Side-chain changes in a nanobody modelled against an NADPH-dependent oxidoreductase

Target, an NADPH-dependent oxidoreductase from Pseudomonadota: MPAAQAASNDVVRNLLGHRSVRAYLPRAVPDEVLVAAIAAAQSASTSSNLQAWSVVTVTDPLRKARLAALAGKQRHVEEAPLFLAWVLDLSRLRRAGESKREATDGLDYLESFVVGAVDTTLAAQNAAVAFESFGLGLVFIGGMRNRPEAVARELGLPQSSMVLFGMCVGYPDPDQLPAIKPRLPQAVVLHREQYNVAAERGAVDTYDRCVFDYLRERGDAGGTWTDVAVERVRGPEALSGRDRLRDALSGLAFKLL

Starting nanobody: QVQLQESGGGSVQAGGSLKLSCAASGRIYSIYSFGWFRQAPGQDREFVATIPRSGYTDYADSVKGRFTISRDNAKNTGYLQMNSLKPEDTAVYYCAAAAVDFDDDDDEDNYWGQGTQVTVSS

The site centres on target residues 209 to 242, where a loop from Gly219 to Thr224 links helical stretches bearing Phe212, Arg216, Asp227 and Glu231. The nanobody engages it with all three complementarity-determining regions (CDRs) and two framework phenylalanines. Numbering is sequential along each chain and follows no antibody scheme.

All structures and outcomes are computed rather than measured, with each effect drawn from a comparison of predicted interfaces. Every design mutates the parent, the best nanobody so far, and is judged against it.

1. The pair p.Asp103Leu + p.Asn110Lys, both in CDR3, is predicted to weaken binding. Lys110 forms a salt bridge with target Asp220 but gives up the hydrogen bond from Asn110 to the target's Ala221 backbone. Leu103 finds no lasting partner, and the binder's Glu108 loses its salt bridge to target Lys181. A new charge pair need not repay what is lost around it.

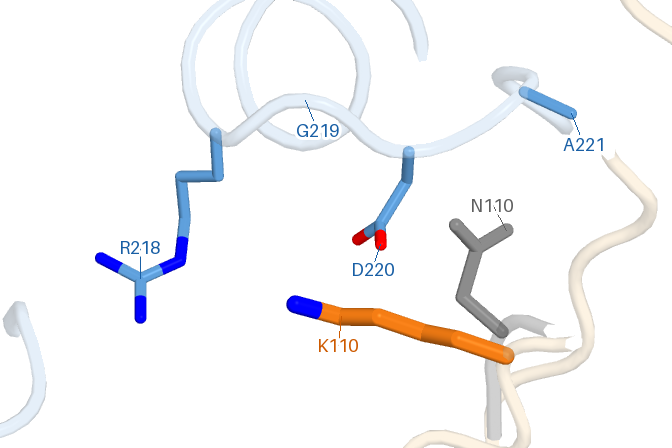
The p.Asn110Lys mutation beside target Asp220 and Ala221, with the old side chain gray, the new one orange and target residues blue. Only one of the repeated predictions is pictured each time, with dashes for its possible hydrogen bonds; the text goes by what most predictions agree on, which may be fewer bonds.

2. In CDR2, p.Pro52Ile + p.Tyr56His ranks worse. Tyr56 lies against target Arg209, Phe212 and Thr224, whereas the smaller, more polar histidine holds none of them. Ile52 only grazes the target, as proline does, so the lost aromatic packing is the likelier cause.

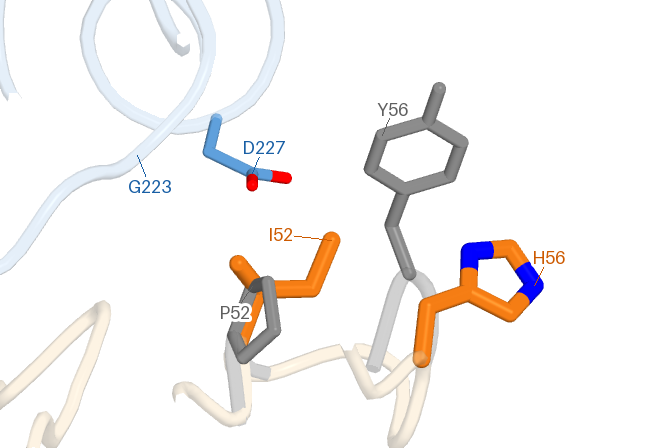
The p.Pro52Ile + p.Tyr56His mutations near target Gly223 and Asp227, with the old binder laid onto the new pose.

3. The CDR3 mutation p.Ala99Arg is predicted to be tolerated, leaving the ranking about level. Neither side chain makes steady contact with the target. The binder's Val100 and Phe102 gain packing while its Ser30 lets go of target Glu231, changes that may offset each other. The parent is retained.

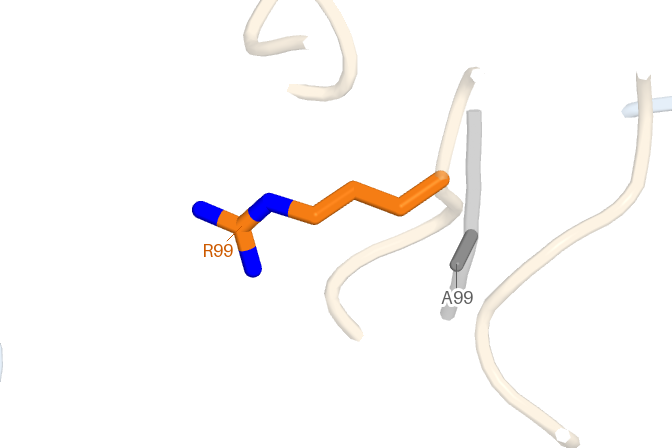
The p.Ala99Arg mutation, with no target residue near enough to be drawn.

4. Combining p.Ser33Asp + p.Ser54Asn is predicted to be severely damaging. In the parent, CDR1 Ser33 hydrogen-bonds to the backbone of target Ala221 and Gly222, and CDR2 Ser54 to target Asp227. The mutant cannot be placed reliably, so its contacts are unknown. Small hydroxyl groups plausibly fit these close approaches better than longer side chains.

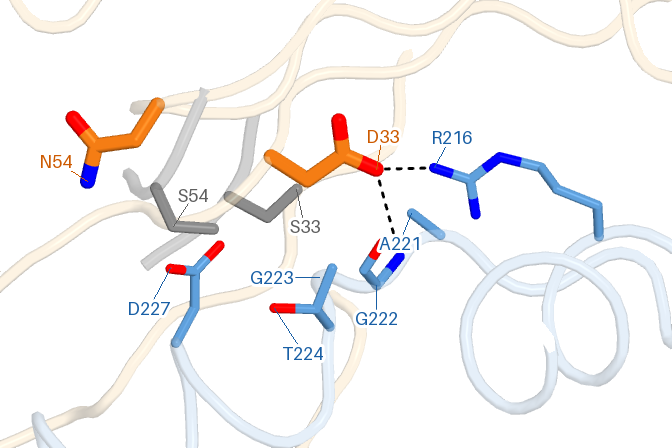
The p.Ser33Asp + p.Ser54Asn mutations with target Ala221, Gly222 and Asp227.

5. With p.Asp103Tyr + p.Asn110Phe, the design comes out far behind in the prediction. Two aromatic rings enter CDR3, replacing an aspartate that skims target Arg232 and an asparagine that sits against target Asp220 and Ala221. No dependable pose results. The rings may be too bulky, but neither can be blamed separately.

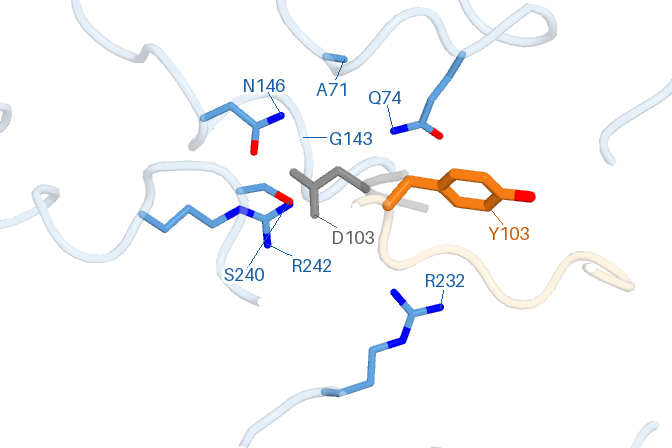
The p.Asp103Tyr mutation among target Gln74, Arg232, Ser240 and Arg242.

6. The design p.Tyr56Ser + p.Asn110Thr is predicted to bind worse. Serine keeps a hydroxyl but lacks the ring that covers target Phe212, and threonine shortens the side chain facing target Ala221. The docking is uncertain, so lost reach at either position is only a possible explanation.

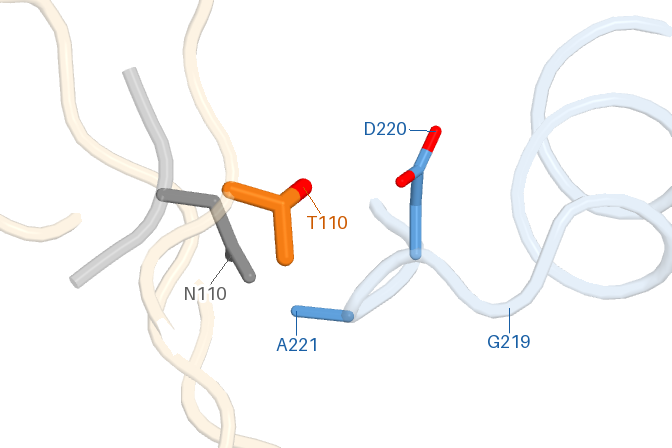
The p.Asn110Thr mutation beside target Gly219, Asp220 and Ala221.

7. At the same positions, p.Tyr56Leu + p.Asn110Tyr ranks worse, also without a trustworthy pose. Leucine is hydrophobic but has no flat face to offer target Phe212, while tyrosine adds bulk by the target loop. Every Tyr56 replacement so far has fallen behind, which suggests the ring matters, although each has a companion mutation.

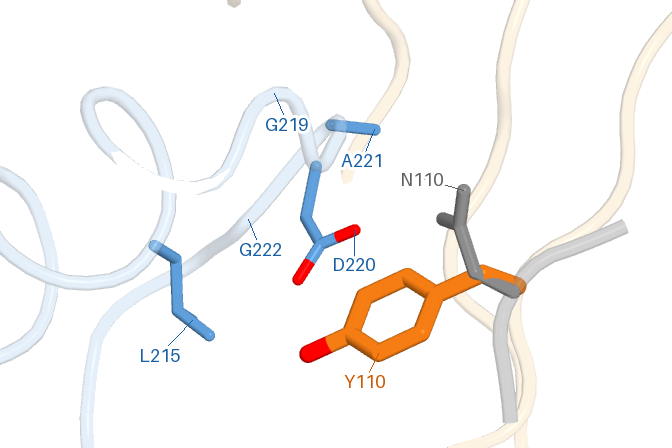
The p.Asn110Tyr mutation near target Leu215, Asp220 and Ala221.

8. Weaker binding is predicted for p.Phe34Leu + p.Ser54Lys. In CDR1, position 34 loses only a glancing contact with target Ala221. Lys54, however, abandons both hydrogen bonds to target Asp227 and brings its positive charge close to target Arg234. That exchange of attraction for repulsion probably outweighs the new polar contacts in CDR3.

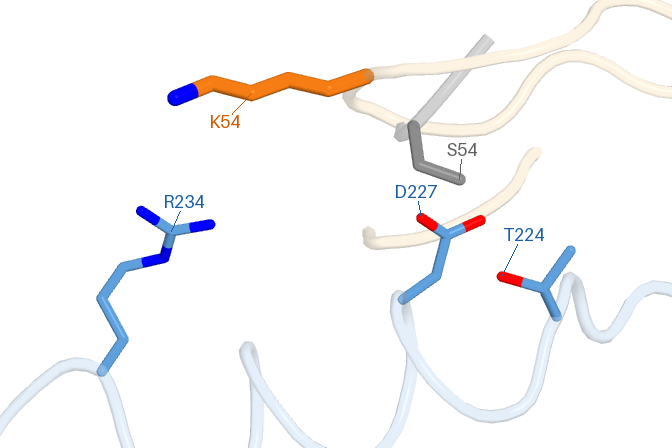
The p.Ser54Lys mutation with target Thr224, Asp227 and Arg234.

9. The mutations p.Gly35Ser + p.Asp58Thr are predicted to weaken binding greatly. In the parent, CDR2 Asp58 rests on target Phe212 and pairs with target Arg216, a salt bridge that neutral threonine cannot form. Ser35 adds a side chain where CDR1 glycine just reaches target Ala221. Either could be responsible, as the model settles on no clear arrangement.

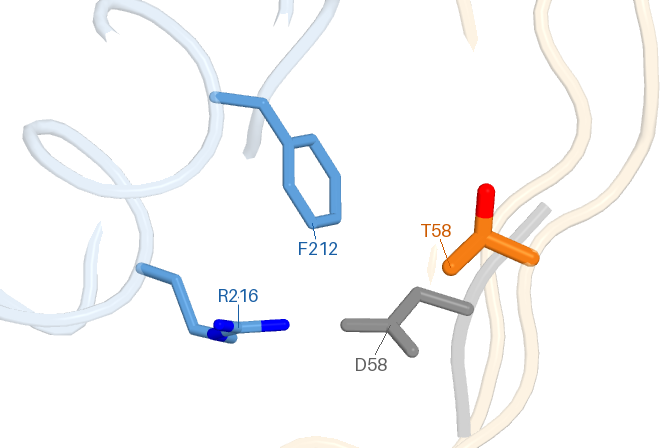
The p.Asp58Thr mutation beside target Phe212 and Arg216.

10. Within CDR1, p.Ser33Val + p.Phe34Met comes out behind in the prediction. Val33 packs along target Ala221, Gly222 and Gly223 but has no hydroxyl to bond with their backbone. Met34 makes no persistent contact, and the binder's Ser54 loses its backbone hydrogen bond to target Asp227. This exposed target backbone appears to prefer a small polar partner.

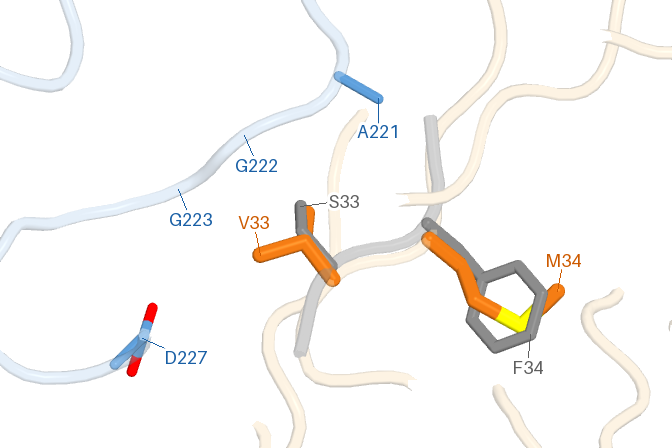
The p.Ser33Val + p.Phe34Met mutations with target Ala221, Gly222, Gly223 and Asp227.

11. The pair p.Phe34Leu + p.Asp103Asn is predicted to be tolerated and ranks about even with the parent, which stays. Leu34 brushes target Ala221 as phenylalanine does, and Asn103, similar in size to aspartate, settles against target Gly72. The tolerance of Leu34 here points to Lys54 as the main liability in design 8.

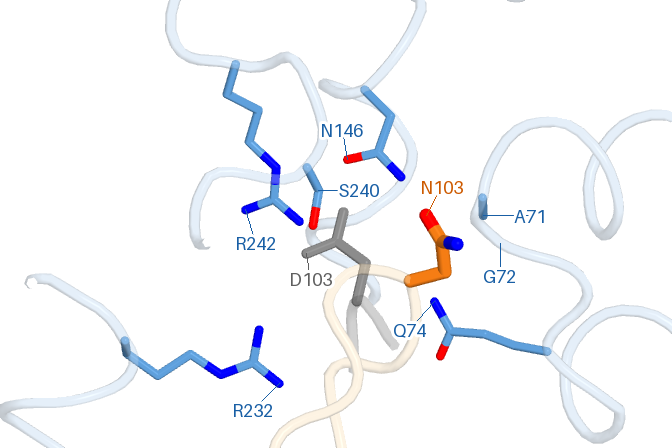
The p.Asp103Asn mutation near target Gly72, Gln74 and Arg232.

12. The CDR1 mutation p.Ser30Gly is predicted to be advantageous. Glycine surrenders serine's hydrogen bond and packing with target Glu231, and the binder's Ser33 loses its bond to target Ala221. In return, the binder's Arg53 packs against target Arg234, and its Val100 against target Val228 and Arg232. Extra room or flexibility may let the neighbouring loops seat better. This design becomes the parent.

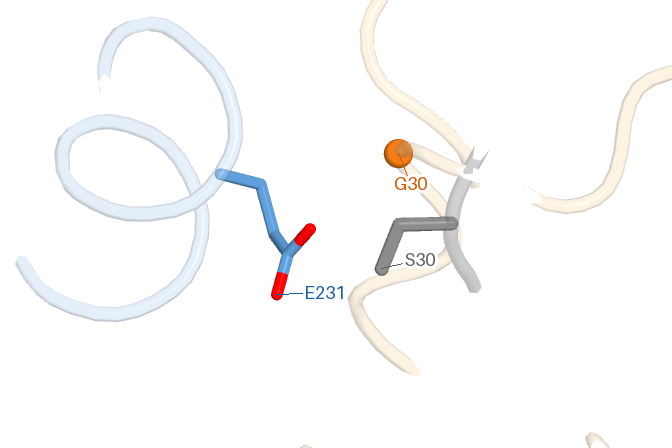
The p.Ser30Gly mutation beside target Glu231.

13. In CDR3, p.Glu108Asn is predicted to be tolerated, with essentially no change in rank. In the current parent, Glu108 forms salt bridges with target Lys181 and Arg218, while asparagine only skims target Leu215, Asp220 and Val228. The bridges seem to contribute little overall, as is common when water competes for charged groups. The mutation is not adopted here.

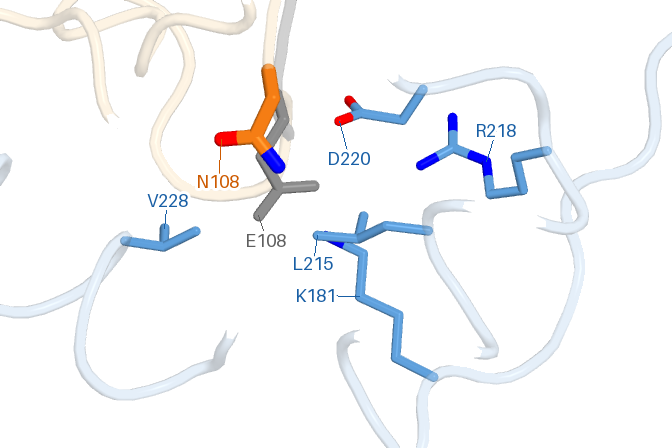
The p.Glu108Asn mutation among target Lys181, Leu215, Arg218 and Asp220.

14. Together, p.Asp107Arg + p.Glu108Asn are predicted to strengthen binding. Since Asn108 alone is neutral, Arg107 makes the difference, at least in its company. The local contacts do not explain why: salt bridges from Asp107 to target Arg22 and Arg218 vanish, and Arg107 lies near the like-charged Arg22. The acidic CDR3 may rearrange favorably, since its Asp106 now pairs with target Arg22 and its Phe102 backbone bonds to target Ser240. Both mutations pass into the new parent.

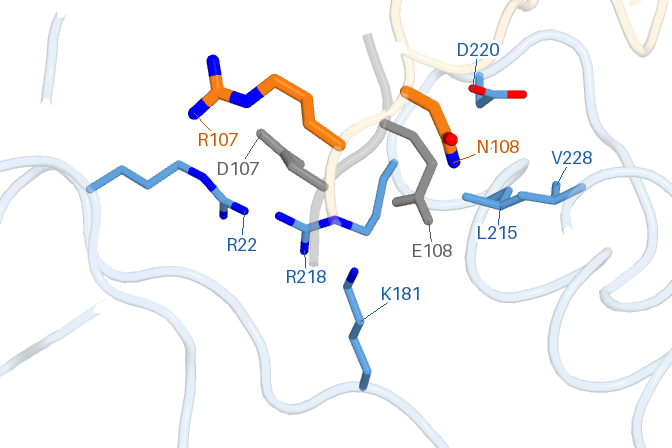
The p.Asp107Arg + p.Glu108Asn mutations with target Arg22, Lys181, Arg218 and Asp220.

15. The design p.Pro52Thr + p.Asn110Leu is predicted to bind better. Thr52 keeps proline's packing on target Phe212 and Asp227 and adds a hydrogen bond to Asp227, which the isoleucine side chain of design 2 cannot offer. Leu110 gives up hydrogen bonds to target Asp220 and Ala221 and meets that loop only lightly. The new hydroxyl is the more plausible source of the gain, though neither mutation is tested alone. Both are carried forward.

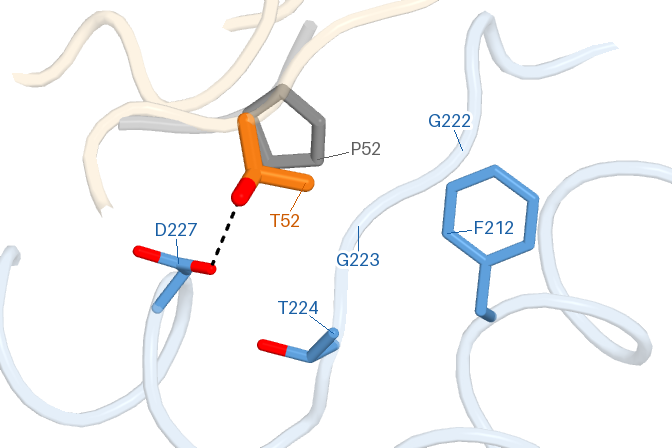
The p.Pro52Thr mutation near target Phe212, Gly223 and Asp227.

16. With p.Ile28Phe + p.Arg107Gly, the design ranks far worse. CDR1 position 28 stays clear of the target with either side chain. In this parent, the Arg107 backbone hydrogen-bonds to target Arg232; that bond disappears, along with those from the binder's Asp101 to Arg232 and its Tyr32 to target Asp220. Glycine may loosen CDR3, although an indirect effect of Phe28 remains possible.

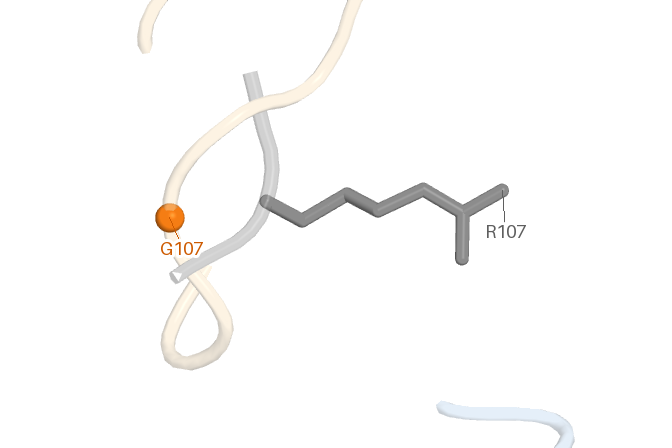
The p.Arg107Gly mutation, with no target residue within drawing range.

17. The combination p.Gly30Ile + p.Asp103Glu is predicted to be strongly damaging. Ile30 restores packing on target Glu231, but the binder's Arg53 loses the contact with target Arg234 that arrived with glycine. Asp103 in this parent packs on target Gly72 and hydrogen-bonds to target Gln74 and Ser240, whereas the longer glutamate merely grazes target Gly72 and Lys73. Added size at either position may push the loops out of place.

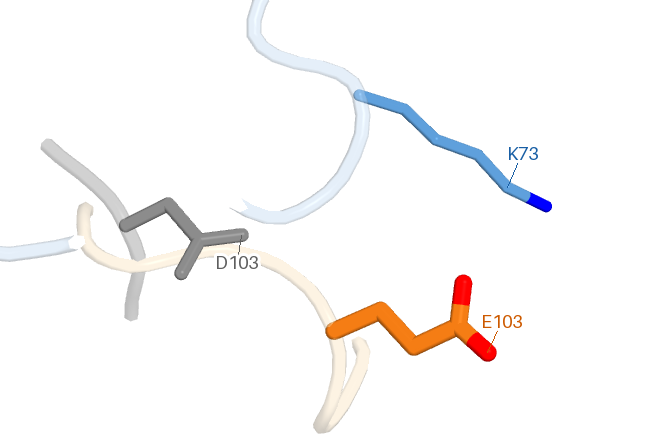
The p.Asp103Glu mutation near target Lys73, with the old binder laid onto the new pose.

The best nanobody overall is design 15, carrying p.Ser30Gly + p.Pro52Thr + p.Asp107Arg + p.Glu108Asn + p.Asn110Leu. It ranks far better than the starting design, and its interface is predicted with confidence.

Final nanobody: QVQLQESGGGSVQAGGSLKLSCAASGRIYGIYSFGWFRQAPGQDREFVATITRSGYTDYADSVKGRFTISRDNAKNTGYLQMNSLKPEDTAVYYCAAAAVDFDDDDRNDLYWGQGTQVTVSS

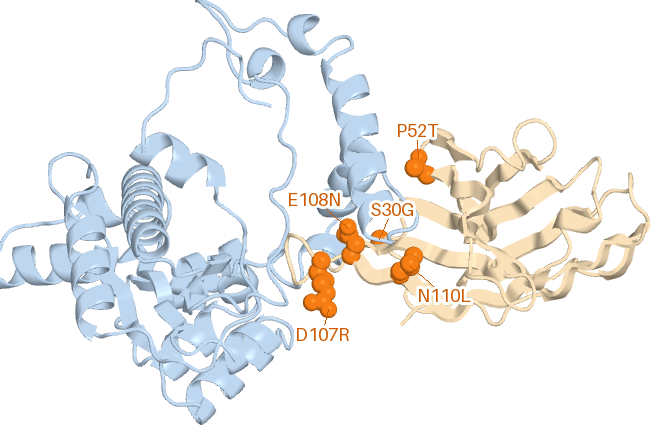
The whole final complex, with the target pale blue, the binder pale orange and side chains that differ from the start as orange spheres.

Against this target, the predictions favor small hydroxyl-bearing binder residues at the closest polar contacts: Ser33 and Thr50 at the backbone of the target's glycine-rich loop, and Thr52 and Ser54 at target Asp227. Around target Phe212 they favor the aromatic Tyr56 and retention of Asp58. Binder Tyr29, Tyr32, Val100 and Phe102 supply further packing from target Gly223 to Ala238, and binder Arg53 pairs with target Glu231, though these residues are never varied.

The favored CDR3 presents its backbone to target Arg232, with Asp104 and Asp106 meeting target Arg22. Binder position 103 appears to want a short polar side chain, 107 does best with arginine and 30 with glycine, while 99 and 108 accept the changes tried. Leucine at 110 appears in the best design, but its own contribution is unknown.

The predictions argue against larger side chains at binder positions 30, 33, 54 and 103, aromatic rings at 110, glycine at 107 and loss of the Tyr56 ring, though all these cautions rest on paired mutations. They also discourage keeping a hydrogen bond or salt bridge for its own sake, since giving one up can accompany a better modelled fit across the whole site.